Biochemist: The target is a VOC domain-containing protein from Oceanobacillus.

Target sequence: MQFHHIAIEVTDLERSQKFYQLMFDLDVEQYLTFMDEQIVFLKRKEWRLELIQPSSPPSHSPHVHICFQVNNMKETIIYLKSLQIVPIEGPYEISNGWKSIFYEGPDQEIIELLQIKNM

Starting minibinder: GKTAADLTPEEKDNLRVFFGMLFTFLLQQAAYLIRDKGASAEEAVERTMRVADRVLDMAGMSDAEKDFFDEFMAEHYGELVRLAEEVEAEVRAQ

Here is the predicted structure of the unmutated complex.
Amino acid sequence: MQFHHIAIEVTDLERSQKFYQLMFDLDVEQYLTFMDEQIVFLKRKEWRLELIQPSSPPSHSPHVHICFQVNNMKETIIYLKSLQIVPIEGPYEISNGWKSIFYEGPDQEIIELLQIKNM
Amino acid sequence: GKTAADLTPEEKDNLRVFFGMLFTFLLQQAAYLIRDKGASAEEAVERTMRVADRVLDMAGMSDAEKDFFDEFMAEHYGELVRLAEEVEAEVRAQ
């Protein structure tokens, strides 16, 4: 399991992108759309920040999560279930073959596990 | 190397970028716990700081890098507490 990114929801993707690129000297790694959300990944060296703009104004606080990359999603889900740890959301198939699933940590942090397509 | 003094200026500059991103996350995480999960400001700050420690561990941070995070947080912790208190007051006023 390897740290992959920090994610935050924002109200205006273009505005927040400009802010974080200027503040941290980040490069755009890629843009994505997933379930009507607009996404940009910003990167400097090994550090990734994901900015997510929901399709409509949220009725709740903007969500944040941390993401860890896993080698095998199915094996990881089975292992966590043996520890009585079950997901709160997903699994999902993302464009480009990525797989994603969400858990809640012991301090109610939202944790994404991500399997990137093997090459 | 066990302290921040063992890090080069370039290493510190790169870590400031990550710690800044992490701090933005910590502010929003504390707000989420208070607004959506009913935490007190004190509880939200405590839980959020435990999350930060886990993130540093999972990112493979050395003792020197963790010491540098402690220096960073000594400067920013008051801001986290103030935000949590403001959010708690907002929620209580509804």

Structural biologist: Every structure and effect on binding here is a computational prediction, not a measurement.

Biochemist: In the first trial, can the binder take E10K and R47H without losing predicted binding?

Structural biologist: No, binding likely drops. E10 forms a salt bridge with target K45, whereas K10 puts like charges together. H47 stays against target D107 and hydrogen-bonds to it, but loses arginine's bond to Q108. Repulsion is a plausible cause, though neither mutation is isolated.

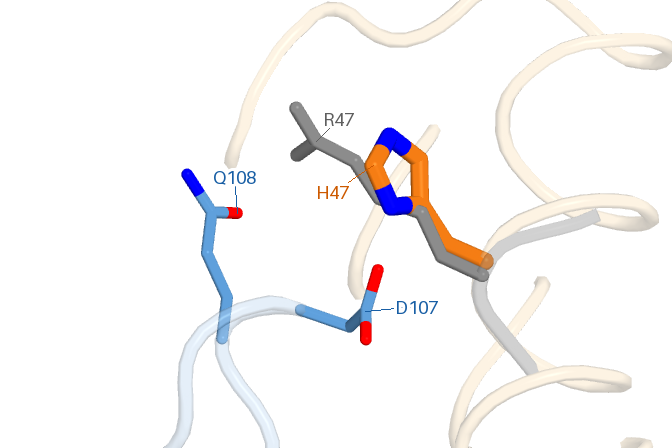
R47H beside target D107 and Q108, with the old side chain gray, the new one orange and target residues blue. In every panel, a dashed line is a polar contact in that particular model; the text counts only contacts that most of the models share.

Biochemist: Is the interaction likely to be reinforced by E10F?

Structural biologist: No, it likely stays as it is. The ring lies against target K45 in place of the salt bridge, which suggests that charge pair is dispensable. The working design is still the starting one.

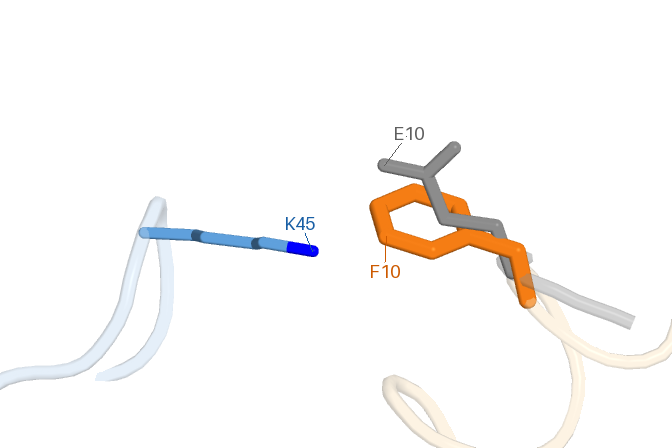
E10F beside target K45.

Biochemist: Does V55T gain or lose affinity?

Structural biologist: It gains predicted affinity and becomes the working design. In the binder's second helix, valine touches target F3 and I66, while the similarly sized threonine touches only I66. On the first helix, V17 picks up target W47 and M21 picks up I6. The binder may seat differently, but the local contacts don't explain the gain.

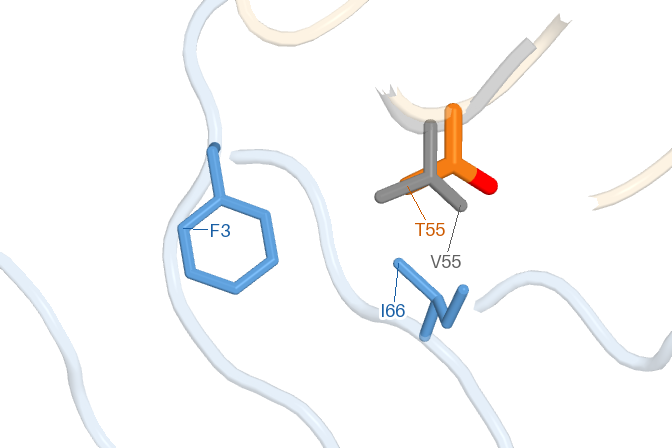
V55T with target F3 and I66.

Biochemist: Where does T24F stand relative to the working design?

Structural biologist: Ahead in predicted binding, so it carries forward. Threonine, on the first helix, touches target I8 and Y20. Phenylalanine gives up I8 but spreads across F19, Y20, M23 and the target's own F24. Covering this helical, hydrophobic patch probably accounts for the gain.

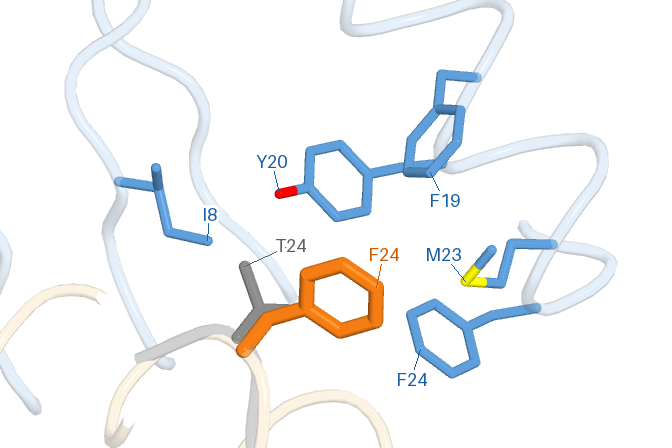
T24F with target I8, F19, Y20, M23 and F24.

Biochemist: How would R35V change engagement with the target?

Structural biologist: Predicted engagement is about the same, and R35 stays. Arginine only grazes target S61 and valine makes no lasting contact, so little seems at stake.

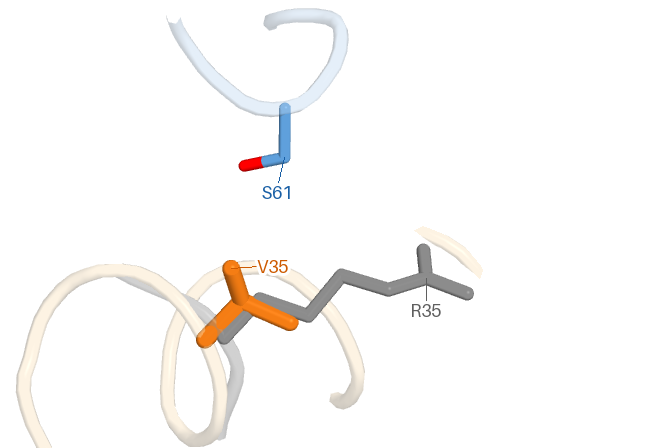
R35V near target S61.

Biochemist: Consider F25I. Does it raise, lower or preserve binding?

Structural biologist: It lowers predicted binding. From the first helix, phenylalanine spans target I6, V64, H65 and I66. Isoleucine keeps I6 and V64 and adds I8, but misses H65 and I66. These strands appear to favor the ring's reach.

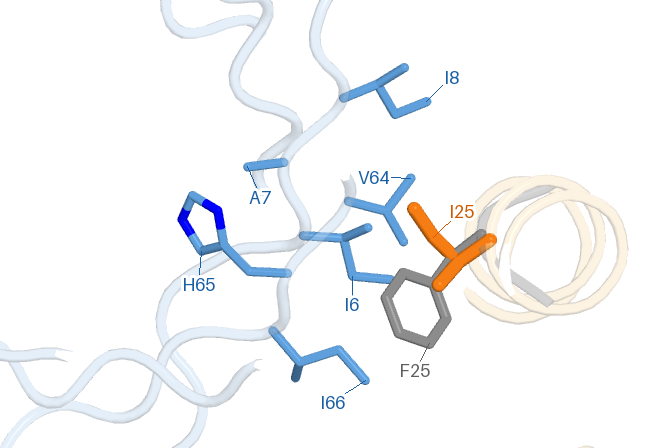
F25I with target I6, I8, V64, H65 and I66.

Biochemist: Can I introduce K37Y without costing binding?

Structural biologist: Yes, binding should hold steady, though it isn't adopted. In the loop between the helices, lysine and tyrosine both rest against target Q108, so the positive charge seems unnecessary.

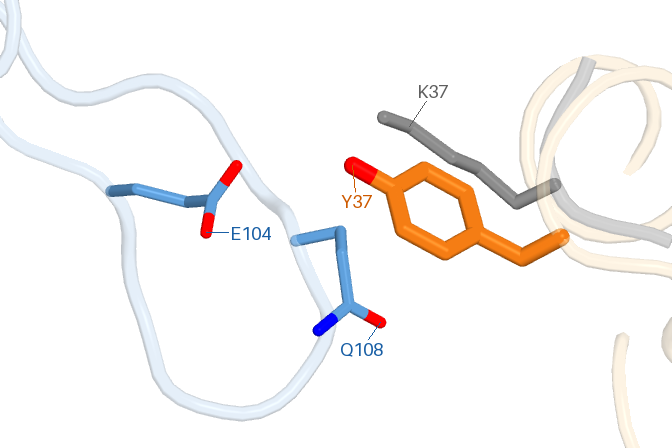
K37Y with target E104 and Q108.

Biochemist: Is V51Y likely to reinforce the interaction?

Structural biologist: No, it likely undermines it badly. Valine, on the second helix, touches target E109. Tyrosine also reaches I66 and I111 and hydrogen-bonds to the I110 backbone. However, binder R47 loses its salt bridge to target D107, and binder Q29 loses E109. The bulky ring may disturb the fit around it.

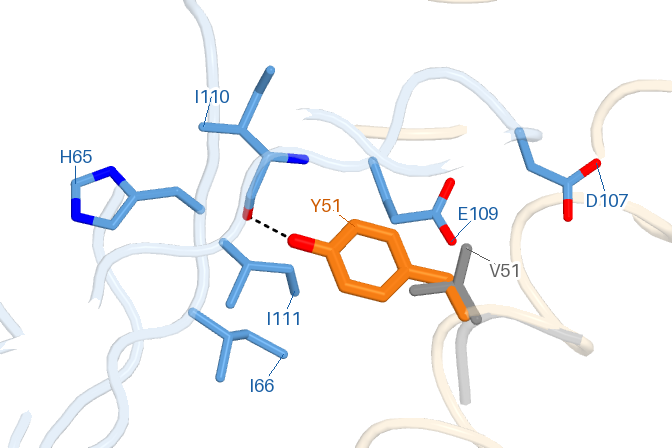
V51Y with target I66, D107, E109, I110 and I111.

Biochemist: Does V17I gain or lose affinity?

Structural biologist: Neither; predicted affinity is conserved, and V17 stays. Isoleucine keeps valine's contacts with target R44 and W47 while losing target F24. Either branched hydrophobe seems to suit this first-helix site.

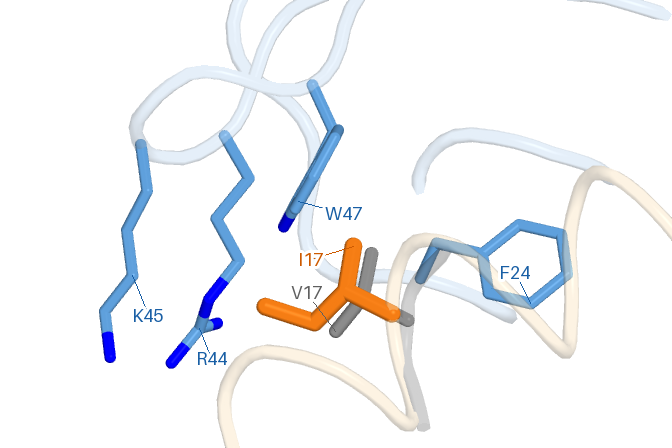
V17I with target F24, R44 and W47.

Biochemist: Where does the variant with F18L and D36H stand?

Structural biologist: Ahead in predicted binding, and both mutations enter the working design. Leucine keeps the ring's contacts with target F3 and W47 but not I6. Histidine drops aspartate's hydrogen bond to target S61 and finds no stable partner. Meanwhile, binder Q28 gains target I8 and E9. The first helix may settle better, but neither mutation can be credited alone.

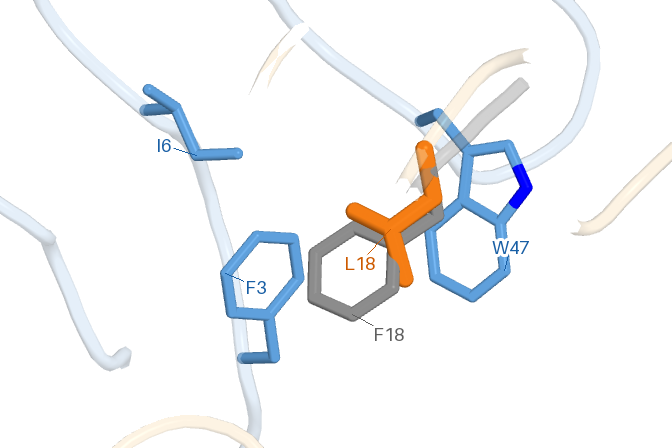
F18L with target F3, I6 and W47.

Biochemist: How would V17E change engagement?

Structural biologist: It sharply weakens predicted engagement. Glutamate forms a salt bridge with target R44 but gives up valine's contacts with target F24 and W47. Binder N14 also loses its hydrogen bonds to E46 and W47. The charge pair apparently cannot replace that nonpolar packing and those bonds.

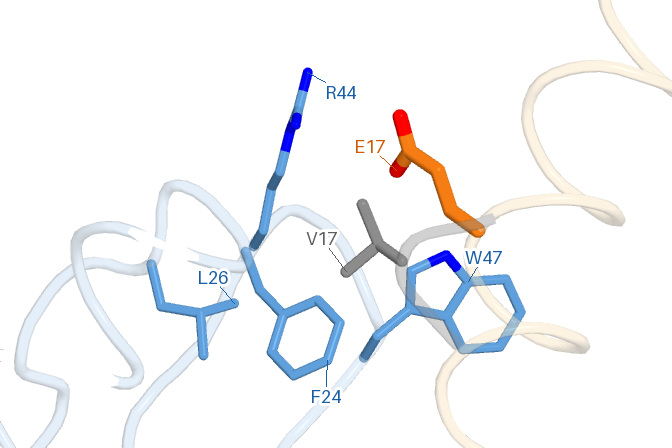
V17E with target F24, R44 and W47.

Biochemist: Does L18A raise, lower or preserve binding?

Structural biologist: It lowers predicted binding. Alanine still touches target W47 but no longer reaches F3, and binder N14 loses part of its hold on E46 and W47. A methyl group is probably too small to fill the site.

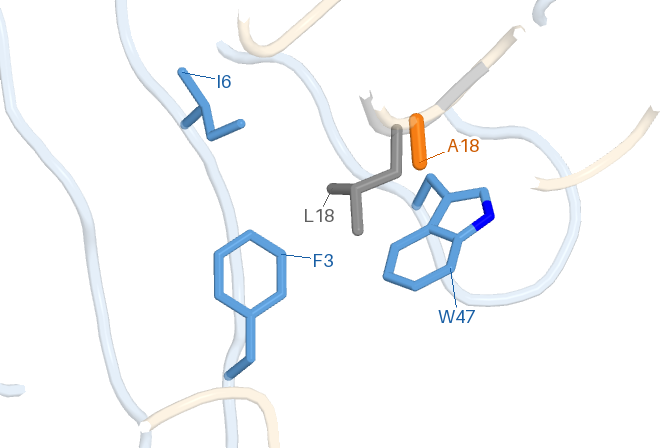
L18A with target F3, I6 and W47.

Biochemist: Can the binder take R47M without losing binding?

Structural biologist: Yes, binding should be much the same, and R47 stays. Methionine still lies against target D107 but lacks arginine's hydrogen bond to Q108, so that bond looks expendable.

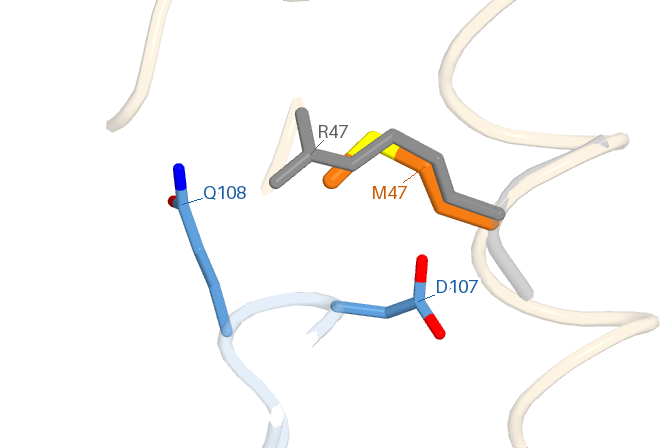
R47M with target D107 and Q108.

Biochemist: Is T55L likely to reinforce the interaction?

Structural biologist: No, it likely weakens it greatly. Leucine touches target I66 as threonine does, but binder A59 loses target F3 and binder R50 loses packing against D107. Since valine and threonine both fare better, I infer there is little room for a longer side chain.

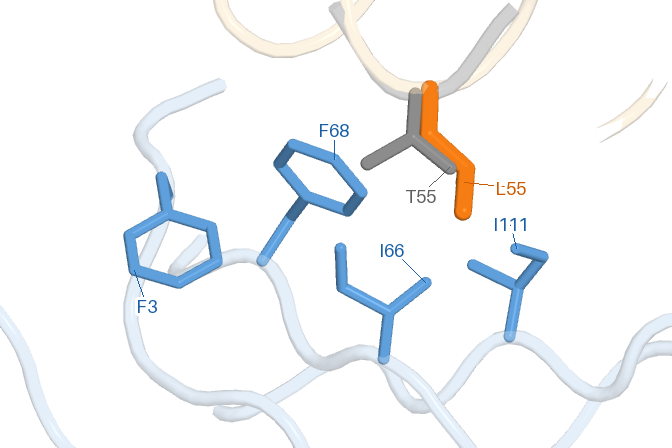
T55L with target F3, I66, F68 and I111.

Biochemist: Does the binder's F24L gain or lose affinity?

Structural biologist: Neither, by prediction, so phenylalanine stays. Leucine keeps target Y20 and F24 and trades F19 and M23 for I8. This patch seems to want a sizeable hydrophobe, aromatic or not.

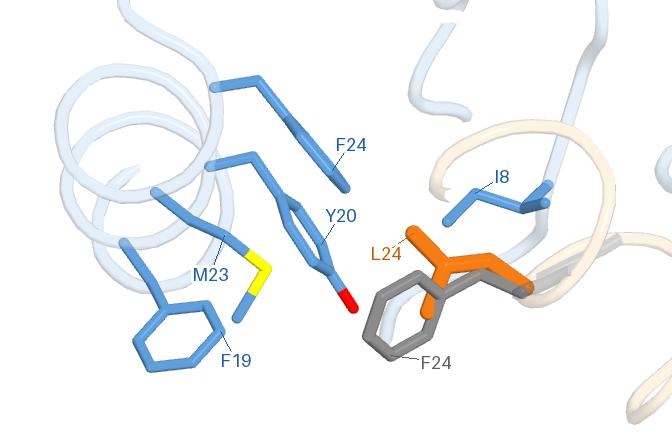
Binder F24L with target I8, F19, Y20, M23 and F24.

Biochemist: Where does the variant with L18Q and Q28R stand?

Structural biologist: Far behind in predicted binding. Q18 hydrogen-bonds to target W47 but loses F3, and binder N14 loses its bonds to E46 and W47. R28 keeps target V64 and the bond to the E9 backbone but loses I8. Both shed hydrophobic contact, so either could be responsible.

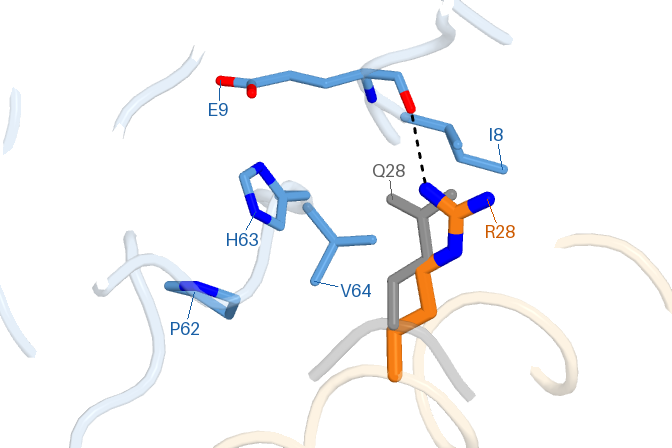
Q28R with target I8, E9 and V64.

Biochemist: How would H36F with M61W change engagement?

Structural biologist: Predicted engagement falls steeply. Position 36 makes no lasting contact either way, and in the binder's loop, tryptophan loses methionine's faint touch on target W47. Elsewhere, binder M21 loses target I6 and binder A59 loses F3. These contacts don't explain so large a drop or single out either mutation.

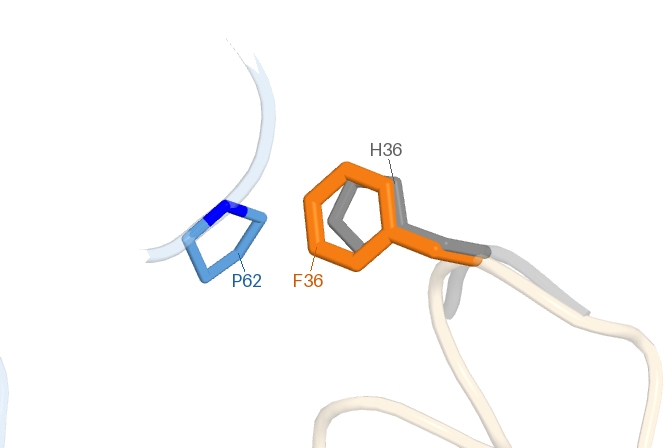
H36F near target P62.

Biochemist: Consider M21I. Does it raise, lower or preserve binding?

Structural biologist: It lowers predicted binding substantially. From the first helix, methionine reaches target I6, F24, W47, R48 and L49. Isoleucine loses W47 and R48, and binder V17 loses W47 too. A long, flexible chain probably fits this pocket better than a branched one.

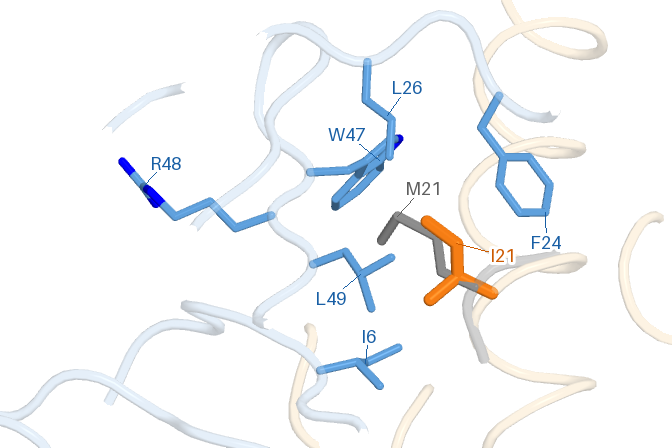
M21I with target I6, F24, W47, R48 and L49.

Biochemist: Can I introduce Q28Y without costing binding?

Structural biologist: Yes, binding should improve, and it joins the working design. Tyrosine gives up glutamine's contact and hydrogen bond with target E9, keeps I8 and V64, and adds H63. Next door, binder Q29 gains hydrogen bonds to the target backbone at D107 and Q108. The ring may cover these strands better and help position its neighbor.

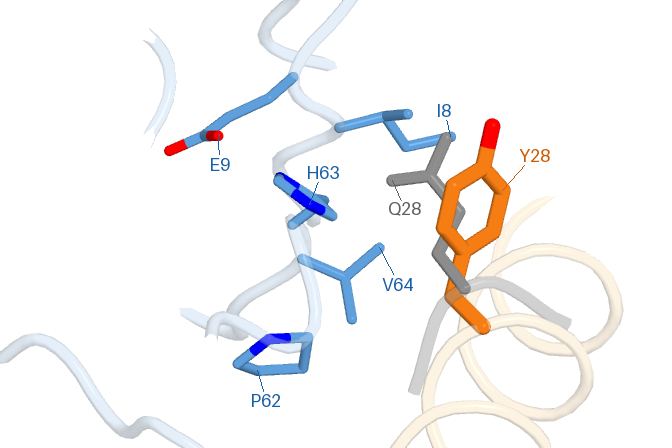
Q28Y with target I8, E9, H63 and V64.

Biochemist: Which design comes out best overall?

Structural biologist: The one carrying F18L, T24F, Q28Y, D36H and V55T. It is predicted to bind far better than the start, with a confidently modelled interface.

Its sequence: GKTAADLTPEEKDNLRVLFGMLFFFLLYQAAYLIRHKGASAEEAVERTMRVADRTLDMAGMSDAEKDFFDEFMAEHYGELVRLAEEVEAEVRAQ

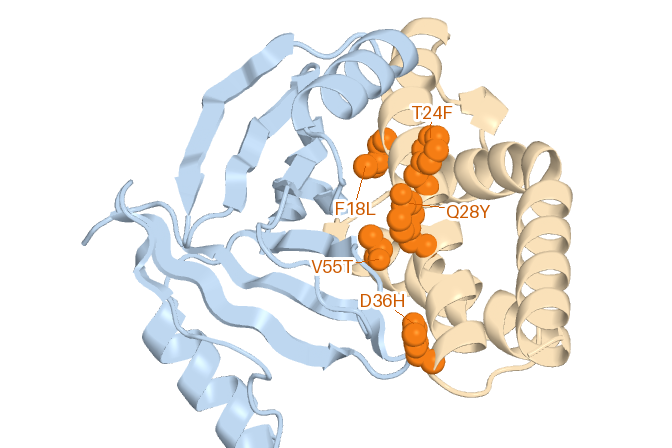
The final complex, target pale blue and binder pale orange, with side chains that differ from the start as orange spheres.

Biochemist: So what does this target want from a binder?

Structural biologist: The predictions favor a hydrophobic face on the first helix. That means valine or isoleucine at 17 and leucine at 18 against target W47, methionine at 21 reaching into the pocket by I6 and L49, and phenylalanine or leucine at 24 near Y20. Phenylalanine at 25 and tyrosine at 28 cover the strand around target V64.

Polar contacts flank that face. Binder N14 hydrogen-bonds to target E46 and W47, and binder R47, R50 and R54 pair with the acidic D107 and E109 region, though methionine also serves at 47. Positions 10, 35 and 37 tolerate the single mutations tried.

The predictions favor small side chains on the second helix, valine at 51 and threonine at 55. They disfavor bulk at those sites, glutamate at 17, alanine at 18 and isoleucine at 21 or 25, and a new salt bridge or hydrogen bond is no assurance of a gain when the surrounding fit suffers.